Designing a minibinder against a Bacillus DUF3846 domain protein

The binder covers a mixed surface of a DUF3846 domain-containing protein from Bacillus: hydrophobic and charged side chains on short helices, an adjoining strand edge, and loops bearing tyrosines and acidic residues. All structures and binding effects described here are inferred by computation, and none has been observed experimentally.

Target sequence: MSETIRLIQIDGKTAYIKEVPNTLESLKDLIGGGYLESFPFGFGFIGLCDEDGLMKELPKNPLGIAGLMIVSKYDSTRHGELGSLTDEDIEQIQSLIVQKGIHFLK

Starting binder, 92 residues: MSKKKKYTKEERKKLRKQIQRTINSLARTIFILENNYKELTPSQRKILRELKKVLRKLEKLRDNLSPESLEEFQKLRSRRDELKFKIKMAFQ

Backbone model:
Amino acid sequence: MSETIRLIQIDGKTAYIKEVPNTLESLKDLIGGGYLESFPFGFGFIGLCDEDGLMKELPKNPLGIAGLMIVSKYDSTRHGELGSLTDEDIEQIQSLIVQKGIHFLK
Amino acid sequence: MSKKKKYTKEERKKLRKQIQRTINSLARTIFILENNYKELTPSQRKILRELKKVLRKLEKLRDNLSPESLEEFQKLRSRRDELKFKIKMAFQ
């Protein structure tokens, strides 16, 4: 069974809500196909981006991250997996990124 | 086909820097997992051991570059990504 997870992709100044299969391949695709680097995003959220983004000279977004990035969270109820962002999580992330000039695509 | 191209001095420096950054990031992940060892499941503890093996291989690779090192580096990063995805503690 392949379930989807809901997460946020940030591309420059635009944020997208994405529902993708919860697989490593989907995560890699969302950051542009590279190797993953993780970092704390704040408030228990986790950021993922291209480990080589700086060396590839990918454009930095307003958060200072080179290239495409993902915002997600750990699912404590699933063995070692990411979990879907809730509507509340998305509202909280929106409030954080709007201050940096990043907006969801409507 | 691969011709066994020797790295230039600049290419070796760049590759070694990339490997070192990967080592530093993986070492932080391992440090966090070790500090939380009692909270890990048996499956997560097995994954931690595999991450440590990857770290040791990265260290050896950094110290002993060869024409095949870039390919080996990418394989080790793929393995690291698989292990971090399964353990989820990489997102702390």
């Amino acid at each position: 069974m392949s379930e989807t997870i809901r997460l946020i992709q940030i591309d420059g100044k635009t944020a997208y809500i994405k529902e993708v299969p919860n697989t490593l391949e989907s995560l890699k695709d969302l950051i542009g196909g590279g190797y993953l680097e993780s970092f704390p995003f704040g408030f228990g959220f986790i950021g993922l981006c291209d480990e080589d983004g700086l060396m590839k000279e990918l454009p930095k977004n307003p958060l200072g991250i080179a290239g495409l990035m993902i915002v997600s969270k750990y699912d404590s109820t699933r063995h070692g997996e990411l979990g879907s962002l809730t509507d509340e999580d998305i509202e909280q992330i929106q409030s954080l990124i709007v201050q940096k000039g990043i907006h969801f695509l409507k | 086909m691969s011709k066994k191209k020797k790295y230039t001095k600049e290419e070796r420096k760049k590759l070694r820097k990339q490997i070192q950054r990967t080592i530093n990031s993986l070492a932080r992940t391992i440090f966090i997992l070790e500090n939380n060892y009692k909270e890990l499941t048996p499956s997560q503890r097995k994954i931690l051991r595999e991450l440590k093996k990857v770290l040791r291989k990265l260290e050896k690779l950094r110290d002993n570059l060869s024409p095949e090192s870039l390919e080996e580096f990418q394989k080790l990063r793929s393995r690291r990504d698989e292990l971090k995805f399964k353990i989820k503690m990489a997102f702390q």

The binder meets the target through its first helix, its third helix and its C-terminal loop. Each trial is compared with the parent sequence, meaning the best design up to that point.

Trial 1. Q74N ranks higher and becomes the parent sequence. Binder position 74, in the third helix, rests against target Tyr35 as either glutamine or asparagine. The swap keeps the amide and removes one methylene. A shorter side chain may settle beside the ring with less loss of freedom, but the contacts themselves show no reason for the gain.

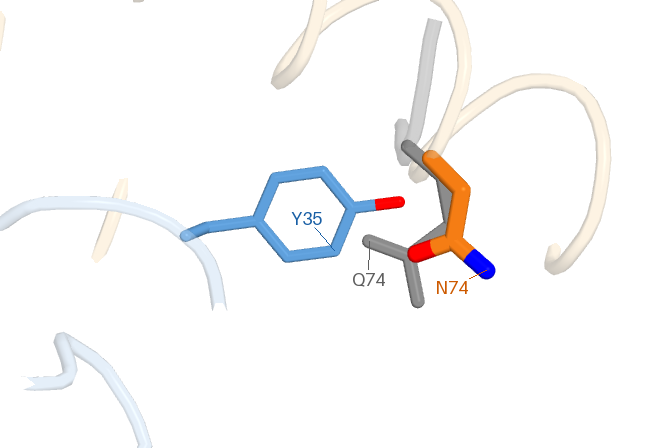
Q74N beside target Tyr35, with the old side chain in gray, the new one in orange and the target's residues in blue. Only one of the repeated predictions is pictured each time, with dashes for its possible hydrogen bonds; only those that persist from model to model count as bonds in the text.

Trial 2. E39K is predicted to stabilize the complex and is carried forward. Glu39, in the binder's first helix, has no lasting contact with the target, and lysine only grazes target His79. Elsewhere, binder Asp81 gains contact with target Leu36. Reversing the charge may suit a target with many acidic residues, although no new salt bridge appears.

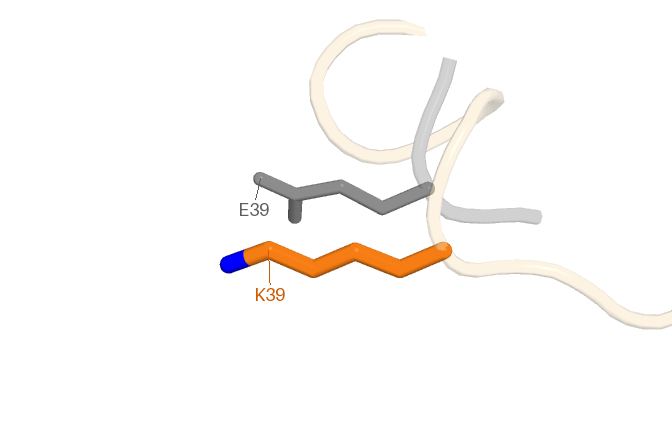
E39K, with no target residue near enough to be drawn.

Trial 3. S78R+F85Y ranks lower and is set aside. Both swaps lie in the third helix. Arg78 leans on target Tyr35, which serine only brushes. Tyr85 keeps the phenylalanine's contacts with target Thr23, Leu24 and Leu27 and adds hydrogen bonds to Asn22, including its backbone. Meanwhile, binder Lys88 loses a salt bridge to target Glu81. That loss, or the cost of taking a hydroxyl out of water, may outweigh the added contacts; neither swap can be blamed individually.

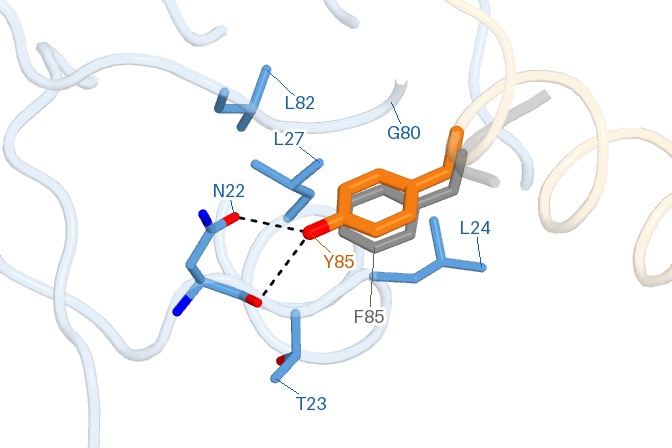
F85Y among target Asn22, Thr23, Leu24, Leu27, Gly80 and Leu82.

Trial 4. With R21T+E82D+F85N+Q92E, the design ranks far lower, and the parent sequence stays. The variant cannot be placed reliably on the target, so only the old contacts offer clues. Binder Phe85 covers target Thr23, Leu24 and Leu27, and Glu82 also lies against Leu24. Shorter polar residues would probably leave this hydrophobic patch poorly covered. Binder Arg21 has no steady partner and Gln92 only skims target Ser38 and Ile46, but either swap could contribute.

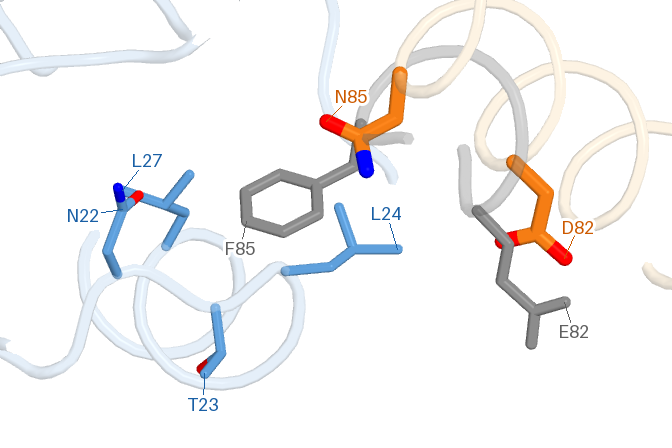
F85N and E82D near target Asn22, Thr23, Leu24 and Leu27.

Trial 5. I32K+A90G ranks higher, and both swaps enter the parent sequence. Position 32, in the binder's first helix, makes no regular target contact before or after. Position 90, in its terminal loop, stays in faint contact with target Tyr74. Added positive charge or a more flexible loop might help, but the contacts do not explain the result.

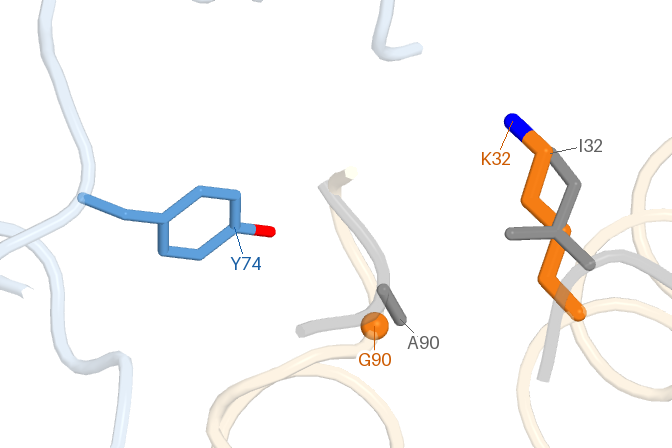
A90G and I32K, with target Tyr74 drawn.

Trial 6. R77E+E82G+K84E+Q92E is predicted to destabilize the complex greatly and is dropped. Its position on the target is uncertain. In the parent sequence, Arg77 lies against target Tyr35 and forms salt bridges with Glu51 and Asp52, so a glutamate there would likely turn attraction into repulsion. Glycine at 82 removes the side chain that meets target Leu24 and may loosen the helix. Binder Lys84, near target Ser38, and Gln92, against target Tyr74, also become acidic. The individual costs cannot be separated.

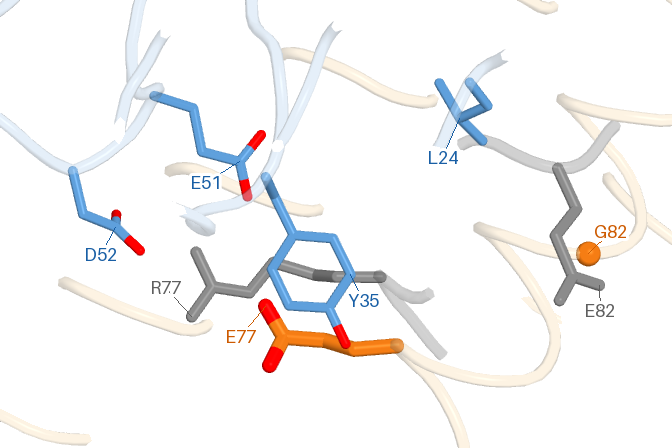
R77E and E82G with target Leu24, Tyr35, Glu51 and Asp52.

Trial 7. R77F+D81L+F91V+Q92M ranks far lower and is discarded. No dependable binding arrangement emerges. Hydrophobic residues cannot reproduce binder Arg77's salt bridges, or binder Asp81's salt bridge to target Lys28 and hydrogen bond to the Leu36 backbone. In the terminal loop, valine shrinks the side chain with which Phe91 covers target Leu36, Ser38 and Leu48, while methionine replaces the glutamine beside target Tyr74. Together, the swaps probably remove both polar anchors and hydrophobic fit.

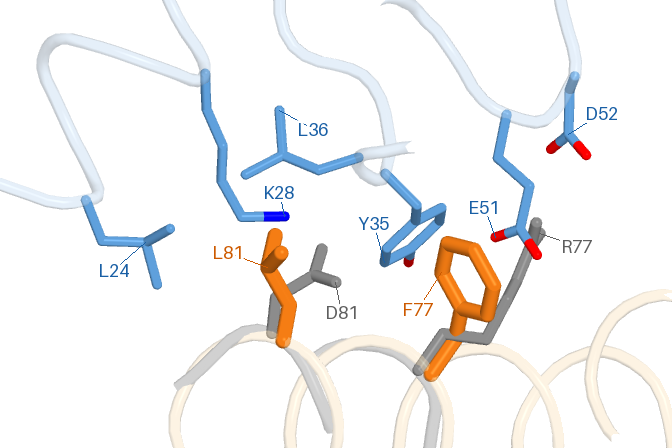
D81L and R77F, overlaid on the parent's pose, with target Leu24, Lys28, Tyr35, Leu36, Glu51 and Asp52.

Trial 8. N74K+S78D ranks lower, leaving the parent sequence unchanged. Lys74 only glances off target Tyr35, where asparagine sits firmly. Asp78 comes near target Lys28 and Tyr35 without forming a salt bridge, and binder Asp81 loses its packing against target Leu36. The pair seems to loosen this part of the third helix from the target without any compensating charge pair.

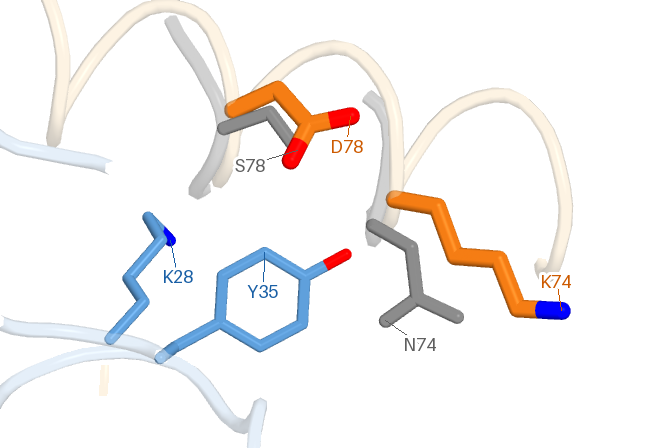
N74K and S78D near target Lys28 and Tyr35.

Trial 9. R80K ranks about level with the parent sequence and is not adopted. Lysine preserves this third-helix position's salt bridge to target Glu51 and adds a hydrogen bond to the Leu36 backbone. Binder Ser25 gains a hydrogen bond to target Glu37, but binder Asp81 now sits close to the like charge of Glu51. These effects may cancel, and either long basic side chain appears adequate.

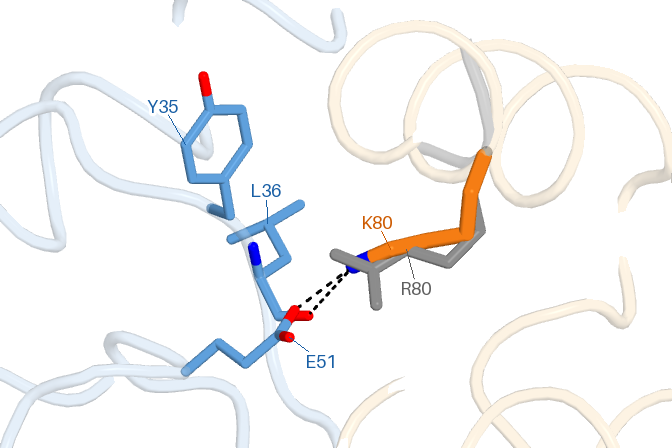
R80K with target Tyr35, Leu36 and Glu51.

Trial 10. T22S leaves the ranking essentially unchanged, so the parent sequence keeps threonine. At this position in the binder's first helix, both residues hydrogen-bond to target Glu51. The shared hydroxyl evidently does the job, and the methyl group seems dispensable.

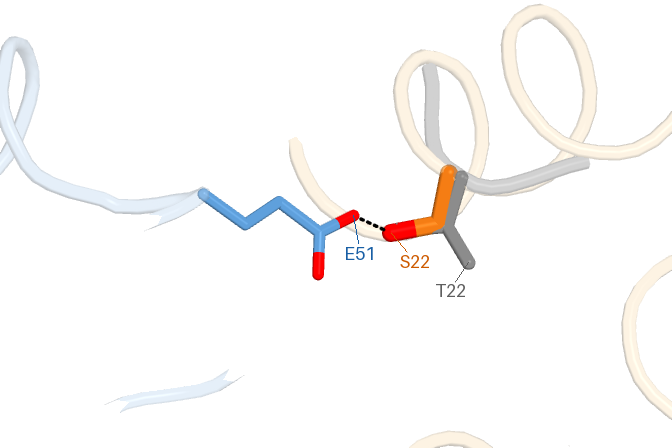
T22S beside target Glu51.

Trial 11. R80N is predicted to destabilize the complex and is not kept. Asparagine loses the salt bridge to target Glu51 and finds no other steady partner. Since lysine is tolerated here, binder position 80 appears to need reach and positive charge more than arginine in particular.

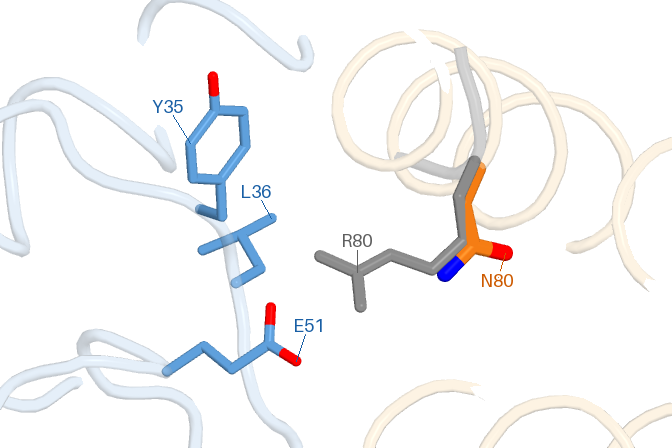
R80N with target Tyr35, Leu36 and Glu51.

Trial 12. T22S+K86I+K88G+M89F ranks higher and becomes the parent sequence. The binder's terminal loop rearranges. Met89 only skirts target Tyr74 and Gly80, whereas Phe89 nestles among Leu27, Leu36, Ser38, Ile46, Leu48 and Leu82, and binder Phe91 gives up its packing against Leu36, Ser38 and Leu48. Gly88 trades lysine's salt bridge to target Glu81 for a hydrogen bond between its own backbone and that of Gly80. Binder Lys84 and Gln92 gain hydrogen bonds to target Ser38. Ile86 lightly touches target Gly80, where lysine made no steady contact, and Ser22 keeps the bond to Glu51. Plausibly, glycine lets the loop turn so that the ring fills a hydrophobic pocket. T22S is neutral alone, but the other swaps are not tested separately.

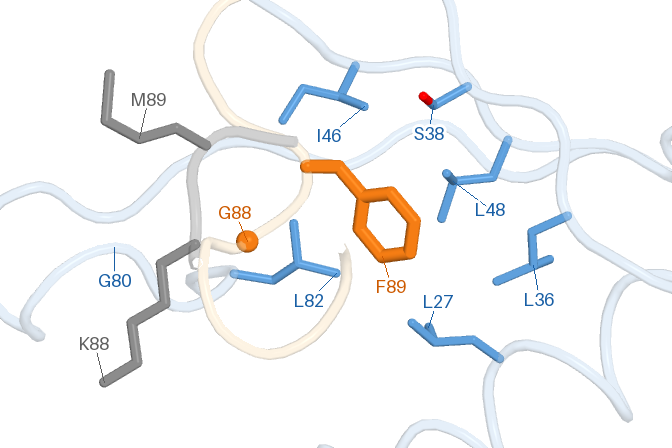
M89F and K88G, with the earlier binder overlaid on the variant's pose, among target Leu27, Leu36, Ser38, Ile46, Leu48, Gly80 and Leu82.

Trial 13. K14P+R77M ranks far lower and is set aside. Met77 still lies against target Tyr35 but cannot form arginine's salt bridges to Glu51 and Asp52. Pro14 loses lysine's contact with target Met55 and may distort the first helix. Binder Asn74 trades packing on Tyr35 for a hydrogen bond, and the loop gains backbone bonds to target Gly80, while the Asp81 packing against target Leu36 and the Lys84 bond to target Ser38 disappear. The lost charge pairs are a likely cause, though proline may share the responsibility.

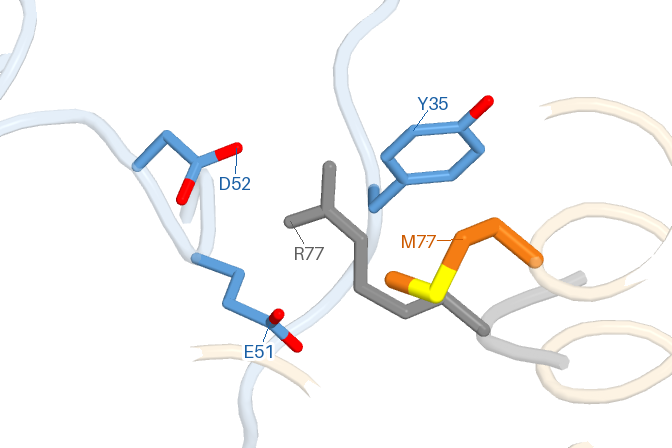
R77M with target Tyr35, Glu51 and Asp52.

Trial 14. M1S makes no appreciable difference to the ranking and is not carried forward. Neither residue at the binder's N-terminus engages the target consistently, which fits the neutral result.

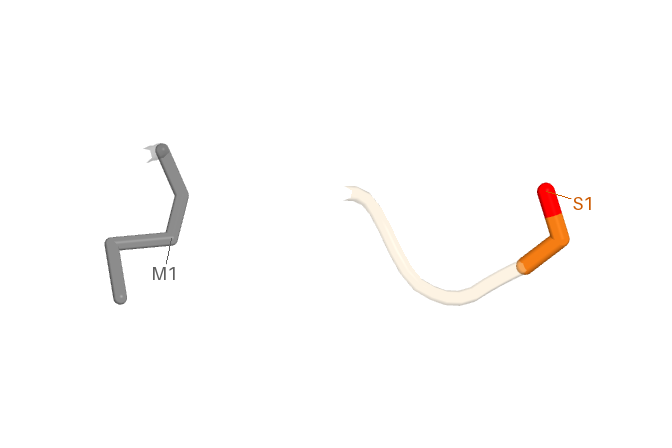
M1S, with the earlier binder overlaid on the variant's pose and no target residue close enough to show.

Trial 15. F85T is predicted to destabilize the complex, so phenylalanine stays. Its ring spans target Asn22, Thr23, Leu24 and Leu27, whereas threonine just reaches Thr23, Leu24 and Glu81. Binder Asp81 also loses its salt bridge to target Lys28, and Phe89 slips away from target Ile46. A new salt bridge from binder Arg21 to target Glu37 does not compensate. This single swap suggests that the ring both covers the patch and steadies its neighbors.

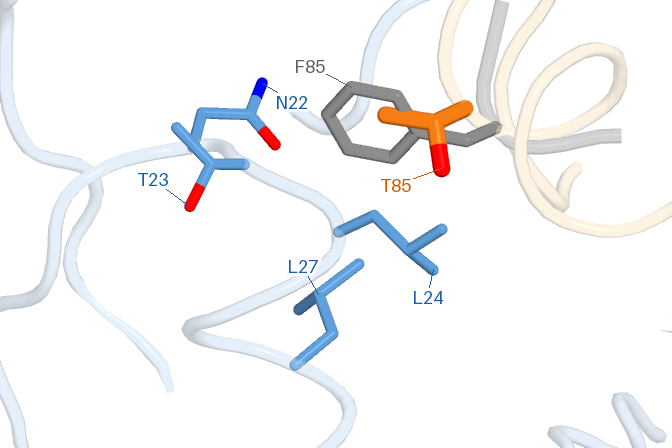
F85T with target Asn22, Thr23, Leu24 and Leu27.

Trial 16. N74K+D81P+F85W+I86L ranks far lower and is dropped. The variant has no trustworthy modelled placement. Proline probably disrupts the third helix, and it cannot make Asp81's polar bonds to target Lys28 and Leu36. Tryptophan may be too bulky for Phe85's place on target Leu24 and Leu27. Lysine again replaces the asparagine against target Tyr35, while the swap at 86 alters only a marginal contact with target Gly80. No single culprit is established.

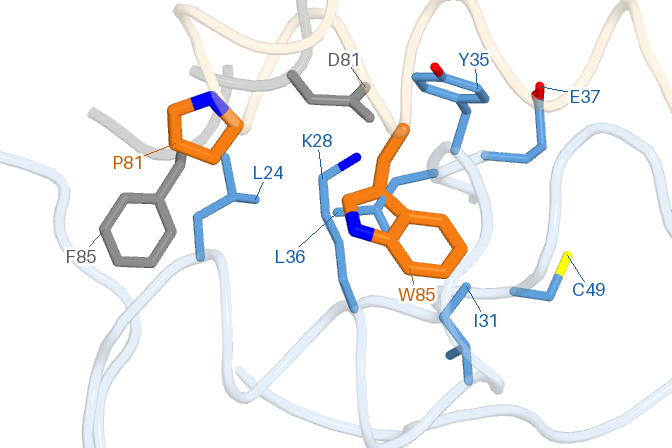
F85W and D81P, overlaid on the parent's pose, with target Leu24, Lys28, Ile31, Tyr35, Leu36, Glu37 and Cys49.

The best design is the one from trial 12, carrying T22S+I32K+E39K+Q74N+K86I+K88G+M89F+A90G. It ranks far higher than the starting binder, and its interface is predicted with confidence.

Final sequence: MSKKKKYTKEERKKLRKQIQRSINSLARTIFKLENNYKKLTPSQRKILRELKKVLRKLEKLRDNLSPESLEEFNKLRSRRDELKFIIGFGFQ

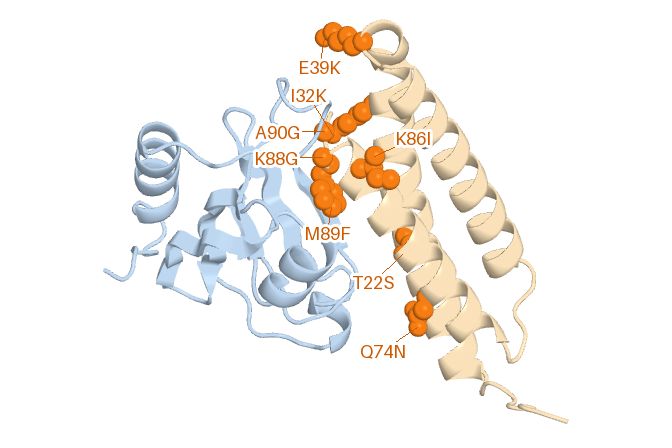
The whole final complex, with the target in pale blue, the binder in pale orange and side chains that differ from the start as orange spheres.

For this target, the predictions favor hydrophobic anchors bordered by matched charges. Binder Phe85 covers target Leu24 and Leu27, and Phe89, introduced together with Gly88, fills the pocket around target Leu36, Ile46, Leu48 and Leu82. Target Glu51 and Asp52 are best met by binder Arg77, with arginine or lysine at 80 and a small hydroxyl residue at 22 also engaging Glu51. Binder Asp81 pairs with target Lys28 and the Leu36 backbone, and asparagine at 74 suits target Tyr35.

The predictions argue against a small polar residue at binder position 85 or a short neutral one at 80. With less certainty, because these swaps come in groups, they also disfavor removing the charges at 77 and 81, putting acids opposite the target's acidic patch, and placing proline in the contacting helices. Extra hydrogen bonds alone are no assurance of a higher rank.